A protein surface that mixes charges, polar groups and nonpolar patches poses a chemical problem: a binder must cover the nonpolar parts while compensating the polar ones for the water they lose. Here that surface belongs to a bacterial VOC domain-containing protein, and the binder is a nanobody with three binding loops, CDR1 to CDR3. However plausible they seem, all structures and binding effects here are computed, not measured.

Target sequence: MIFEHFALNVTDIGQVVDWYCKNLGLTIVSEQKAAPFMTFLADGTGRVVLELYSRDDAAKRNFEAEHPLTFHVAFVSADAQKDKERLVAQGATFFEEVHKPDGSHLIMLRDPWGMPLQLCQRTEKF

Starting nanobody: QVQLVESGGGLVQAGGSLRLSCAASGRTSNILKMGWFRQAPGKERDIVAAISGKGDVTYYADSVKGRFTISRDNAKNTVYLQMNSLKPEDTAVYYCNAITRDRVTGRLDYSWGQGTQVTVSS

A model of the two together, with the target as the first chain:
Amino acid sequence: MIFEHFALNVTDIGQVVDWYCKNLGLTIVSEQKAAPFMTFLADGTGRVVLELYSRDDAAKRNFEAEHPLTFHVAFVSADAQKDKERLVAQGATFFEEVHKPDGSHLIMLRDPWGMPLQLCQRTEKF
Amino acid sequence: QVQLVESGGGLVQAGGSLRLSCAASGRTSNILKMGWFRQAPGKERDIVAAISGKGDVTYYADSVKGRFTISRDNAKNTVYLQMNSLKPEDTAVYYCNAITRDRVTGRLDYSWGQGTQVTVSS
Repeated sequence: MIFEHFALNVTDIGQVVDWYCKNLGLTIVSEQKAAPFMTFLADGTGRVVLELYSRDDAAKRNFEAEHPLTFHVAFVSADAQKDKERLVAQGATFFEEVHKPDGSHLIMLRDPWGMPLQLCQRTEKF
Repeated sequence: QVQLVESGGGLVQAGGSLRLSCAASGRTSNILKMGWFRQAPGKERDIVAAISGKGDVTYYADSVKGRFTISRDNAKNTVYLQMNSLKPEDTAVYYCNAITRDRVTGRLDYSWGQGTQVTVSS
């Protein structure tokens, strides 16, 4: 089995896609121009990792009501401090950071819609 | 949709203090966060501090941590930046920013004030 994607049901999908592409470096691989606006985003390796859509027949999760340990997504960061500053300036909210004994720096943020995003600057990459 | 007016800038000697104010008006119930940014001559605009719309979460850039304090007065829709132990490197135009999110549509809007000059002399 090879991981294919995870999915989010969002409001204002145009802004969500734009924010993710601009700020997380994701690229559009496929998109629909009509409802539900299904959009597939690839990461910096070119692999699809995220599906977004705007559907009224499914709940839109209230991430702000949940602790980030219940659910989050994580991205590799070459400089977690610099990326934190840039993302907070663009509407992300700082939640928590951890400096691990091995020198890794992990930062939990929320995107502007509350979805937990973690920046992982690891001493030894996975 | 949100209008921002800064005040409190000026000239101060190194080691001194200033208090900046940012008054928000308009559709203030949608404010997700407010913050202070600064821009020195020839540099890009950098974040200084931010506070959530509820006032329960704050953020500080490392360069000001321990010296600057952001706070808000909910009754006045006003955000303050208390700047202590000022250094010549803090000389910049300081801008107030607000980010609003529509609770139904999720649409974000970014609003900026006109800026207030802070000059720290040695």

Numbering is sequential along each chain, with no antibody scheme. Each step is made on, and compared with, the best design so far, called the template. The first template is the starting nanobody, which has no reliably predicted position on the target.

## Step 1: L108E

Problem: What happens when L108E puts an acid in CDR3?

Solution: Computed binding goes down. Neither design is placed reliably, so contacts cannot explain the result.

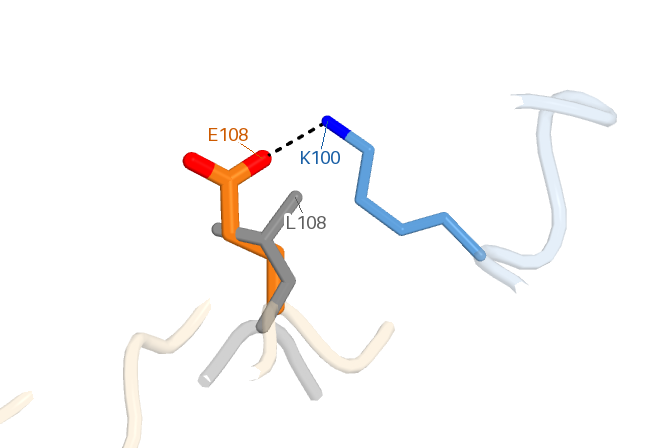
L108E with the old binder laid onto the new pose, showing the old side chain in gray, the new in orange and target Lys100 in blue. Throughout, dashed lines are the polar contacts of just the one model drawn; the text follows the consensus of the predictions, so the two can differ.

## Step 2: R107H and L108S

Problem: How does CDR3 fare with two smaller side chains, R107H and L108S?

Solution: A weaker binder is expected. The pair gives up a firm positive charge and a nonpolar group, but the poses remain uncertain and the effects cannot be separated.

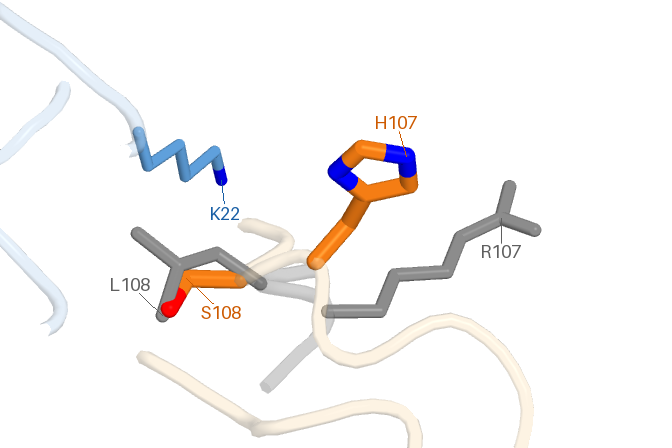
R107H and L108S with target Lys22, the old binder laid onto the new pose.

## Step 3: G106A

Problem: What does one added methyl group, G106A, do in CDR3?

Solution: Computed binding goes up, and this design becomes the template. A credible pose now appears, with binder Ala106 resting on target Thr11 and hydrogen bonding through its backbone to target Trp113. Alanine is less flexible than glycine and may help settle the loop.

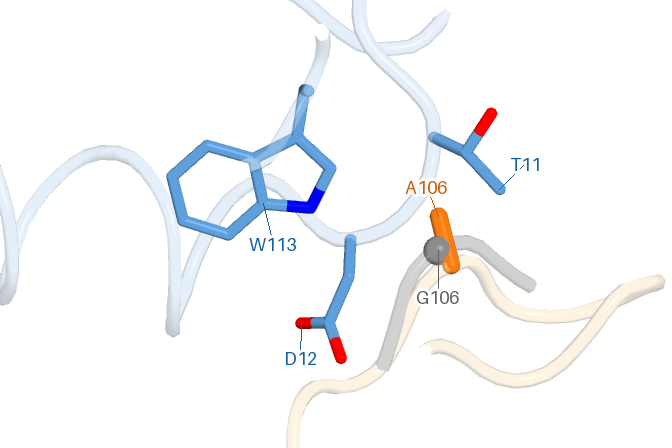
G106A with target Thr11, Asp12 and Trp113.

## Step 4: R101F

Problem: What follows when R101F trades a CDR3 charge for an aromatic ring?

Solution: Computed binding drops sharply. Binder Arg101 forms a salt bridge with target Glu64 and a hydrogen bond to the backbone of target Pro112. Phenylalanine's side chain can make neither, which may be why the pose becomes uncertain.

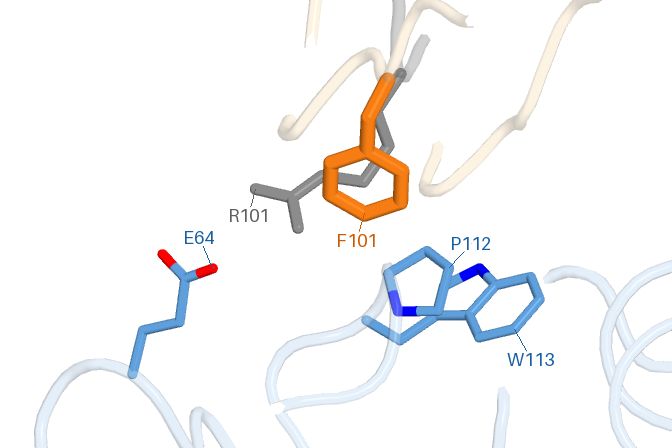
R101F with target Glu64, Pro112 and Trp113.

## Step 5: R107Y and L108V

Problem: How do R107Y and L108V act together in CDR3?

Solution: The variant is expected to be a much weaker binder and has no dependable pose. In the template, Arg107 pairs with target Asp12, while Leu108 lies against target Gln15, Pro112 and Trp113. Tyrosine lacks the charge and valine has less reach, so either could be responsible.

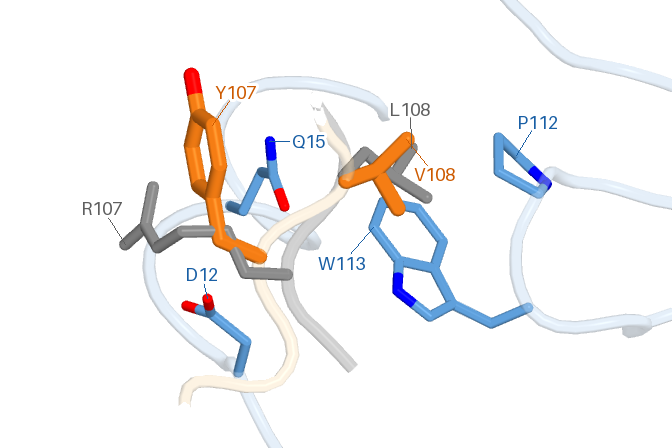
R107Y and L108V laid onto the earlier pose, with target Asp12, Gln15, Pro112 and Trp113.

## Step 6: A106P

Problem: What if A106P stiffens CDR3 further?

Solution: Computed binding goes down steeply, leaving the placement unclear. Proline restricts the backbone and removes its NH, so it may disrupt the geometry that lets binder Ala106 meet target Thr11 and hydrogen bond to target Trp113.

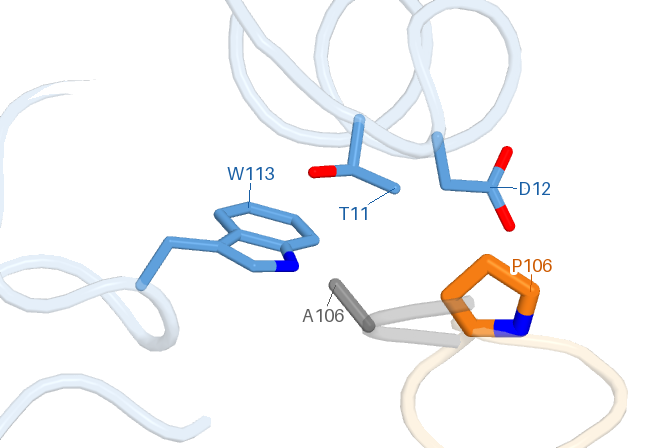
A106P laid onto the earlier pose, with target Thr11, Asp12 and Trp113.

## Step 7: T105G

Problem: What is the effect of removing a CDR3 side chain with T105G?

Solution: A far weaker binder is expected, with no settled pose. Binder Thr105 only grazes target Thr11 and Asp12, so contacts explain little. Glycine may make the loop too mobile.

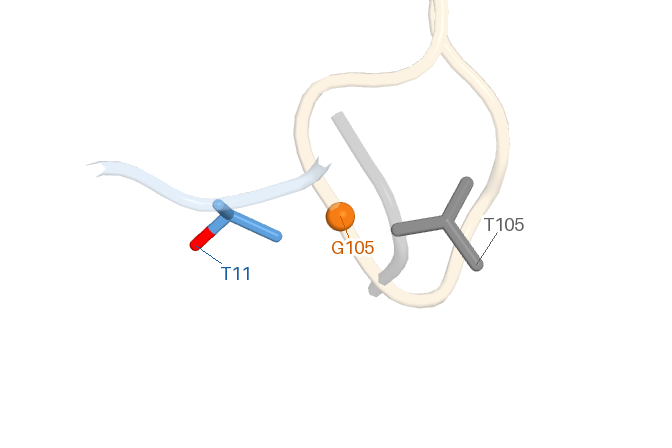
T105G with target Thr11.

## Step 8: R101Y

Problem: How does a ring bearing a hydroxyl, R101Y, serve CDR3?

Solution: Computed binding falls a long way, and the pose is unresolved. Tyrosine could in principle donate a hydrogen bond to target Pro112, but it cannot reproduce arginine's salt bridge with target Glu64.

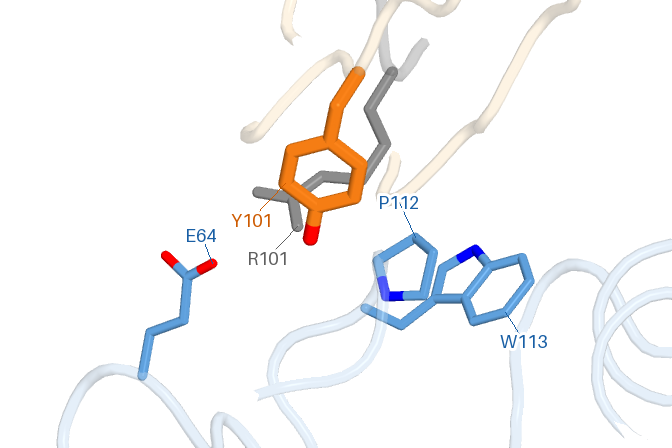
R101Y with target Glu64, Pro112 and Trp113.

## Step 9: L108P

Problem: What comes of the CDR3 replacement L108P?

Solution: The expected result is a much weaker binder that cannot be placed reliably. Binder Leu108 hydrogen bonds through its backbone to target Gln15 and covers target Pro112 and Trp113. Proline could disturb both roles.

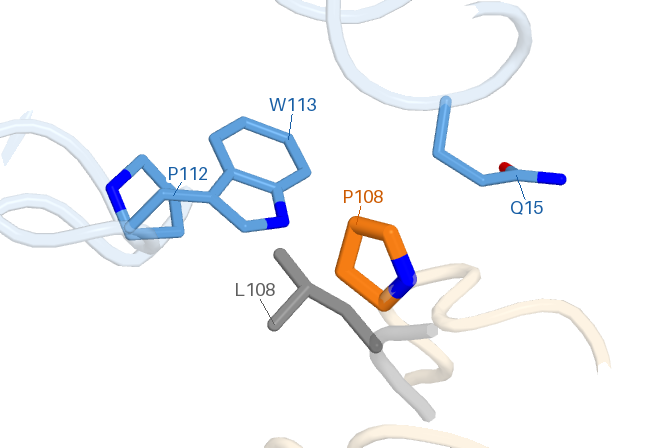
L108P with target Gln15, Pro112 and Trp113.

## Step 10: K33E

Problem: What happens when K33E reverses a charge in CDR1?

Solution: Computed binding goes far down, and no clear pose remains. Binder Lys33 donates a hydrogen bond to the backbone of target Ala92. Glutamate's carboxylate cannot do this and may sit poorly near backbone oxygens.

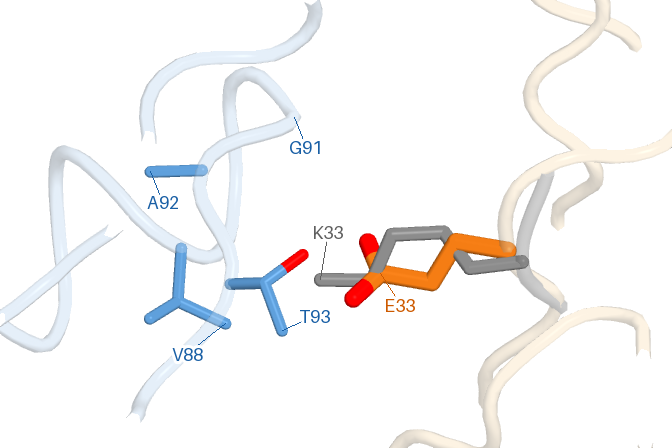
K33E laid onto the earlier pose, with target Val88, Gly91, Ala92 and Thr93.

## Step 11: Y110H

Problem: How does a smaller ring, Y110H, perform in CDR3?

Solution: It is expected to give a far weaker binder, of uncertain placement. In this template, Tyr110 leans on target Gln90 and hydrogen bonds to its backbone. Histidine may be too short to do the same.

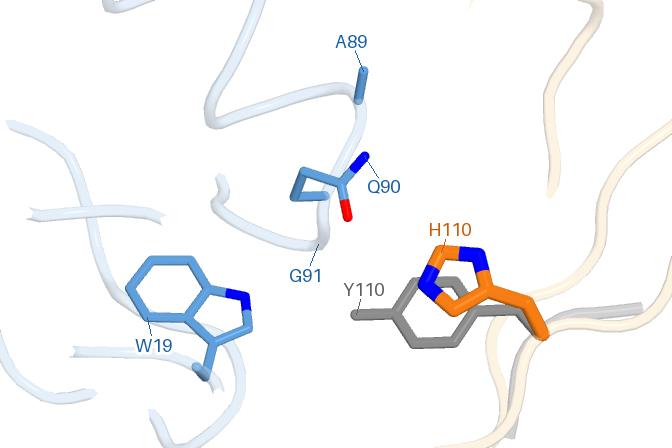
Y110H with target Trp19, Ala89, Gln90 and Gly91.

## Step 12: R101H

Problem: What does a milder base, R101H, do in CDR3?

Solution: Computed binding drops heavily and the pose loses definition. Histidine is short and mostly neutral. All three replacements of binder Arg101 suggest that its reach and charge suit target Glu64 and the Pro112 backbone.

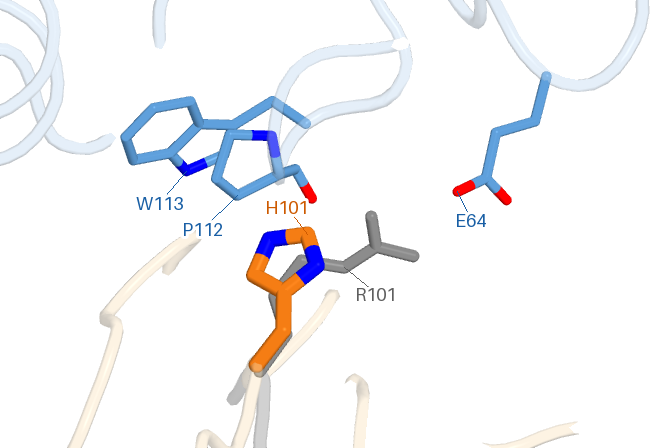
R101H with target Glu64, Pro112 and Trp113.

## Step 13: L32D and L108V

Problem: What follows from L32D in CDR1 together with L108V in CDR3?

Solution: A much weaker binder is expected, without a trustworthy pose. Both template leucines touch target Pro112. Adding a charge or shortening a side chain could spoil that nonpolar contact, but neither replacement is tested alone.

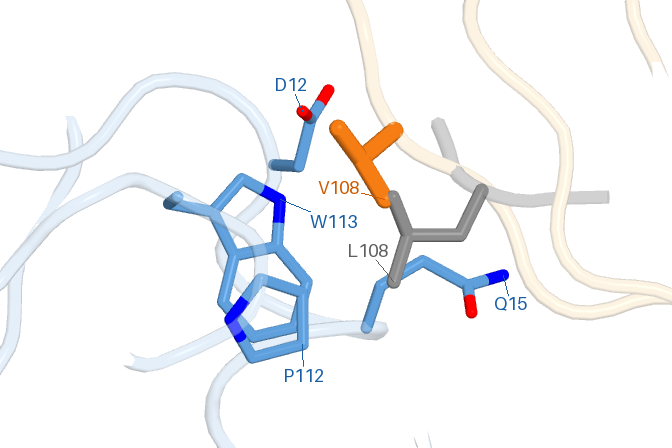
L108V with target Asp12, Gln15, Pro112 and Trp113.

## Step 14: V57T and T100S

Problem: What follows from V57T in CDR2 together with T100S in CDR3?

Solution: Computed binding goes up greatly, and both enter the template. Binder Val57 only brushes target Thr93 and Phe94, whereas Thr57 sits against Lys84, Glu85 and Val88 on a target helix. Binder position 100 makes no lasting contact before or after.

Elsewhere, binder Ala50, Tyr59 and Ile99 gain contacts with target Ala89, Arg86 and Gln90, respectively. This suggests that the nanobody settles differently against the helix, though neither replacement can be credited alone.

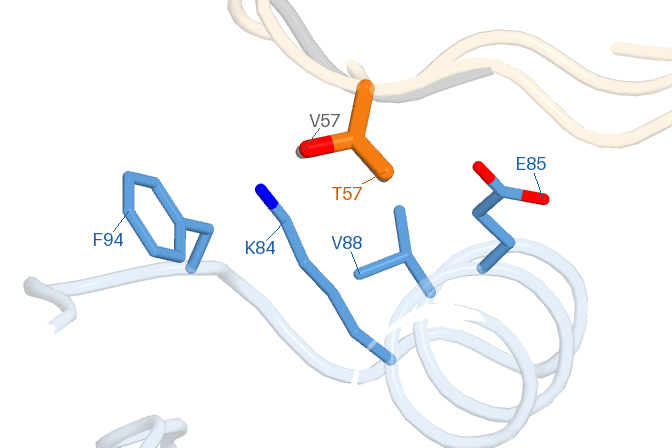
V57T with target Lys84, Glu85, Val88 and Phe94, the old binder laid onto the new pose.

## Step 15: K33T

Problem: How does a short, neutral side chain, K33T, fare in CDR1?

Solution: A much stronger binder is expected, and it becomes the template. Binder Lys33 by now rests on target Ala89. Thr33 keeps that contact and adds a hydrogen bond to the backbone of target Val88. A compact donor probably suits this close approach to the helix.

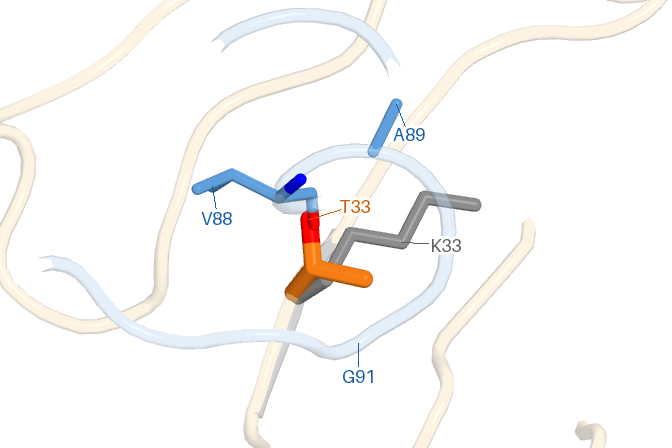
K33T with target Val88, Ala89 and Gly91.

## Step 16: T105S

Problem: What does removing a methyl group with T105S do in CDR3?

Solution: Computed binding holds about level, so the template keeps Thr105. Both residues merely skim target Thr11. The methyl seems dispensable, which fits the idea that glycine's earlier cost comes from flexibility.

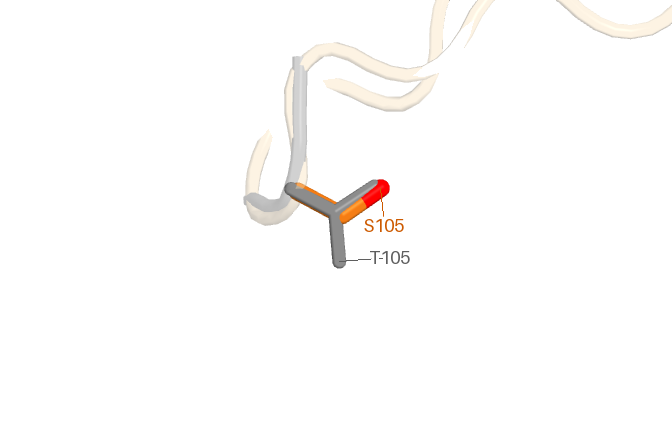
T105S, with no target residue close enough to draw.

## Step 17: T57V

Problem: What happens when T57V returns valine to CDR2?

Solution: Computed binding is essentially unchanged, and Thr57 stays. Valine keeps the contacts with target Lys84, Glu85 and Val88 and reaches target Phe94, which binder Asp56 no longer touches. The hydroxyl seems unnecessary here. That hints at a role for T100S in step 14, although the template has since changed.

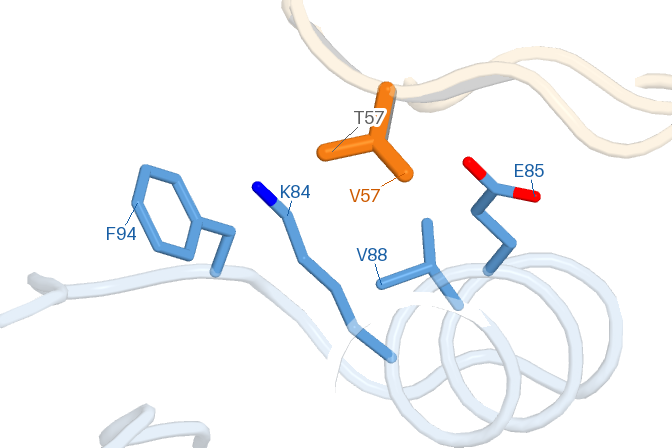
T57V with target Lys84, Glu85, Val88 and Phe94.

## What this target wants

The best design carries K33T, V57T, T100S and G106A. It has a confidently modelled interface and is expected to be a far stronger binder than the start.

Final nanobody: QVQLVESGGGLVQAGGSLRLSCAASGRTSNILTMGWFRQAPGKERDIVAAISGKGDTTYYADSVKGRFTISRDNAKNTVYLQMNSLKPEDTAVYYCNAISRDRVTARLDYSWGQGTQVTVSS

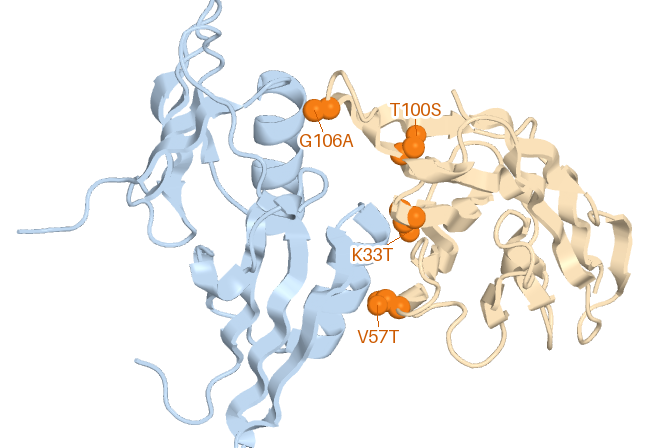
The whole final complex, with the target pale blue, the binder pale orange and side chains that differ from the start as orange spheres.

In CDR3, the predictions favor arginines at 101 and 107, facing target Glu64 and Asp12, and alanine at 106, whose backbone bonds to target Trp113. Binder Leu32 and Leu108 supply nonpolar cover around target Pro112. The evidence for binder positions 32 and 107 is less direct, since they change only in paired replacements.

Against the target helix, the predictions favor a compact hydrogen bond donor at binder position 33, supported by contacts from Ala50, Tyr59 and Ile99. They accept threonine or valine at 57 and threonine or serine at 105. They argue against ring side chains at 101, glycine at 105 or 106, proline at 106 or 108, glutamate at 33 or 108, and histidine in place of Tyr110.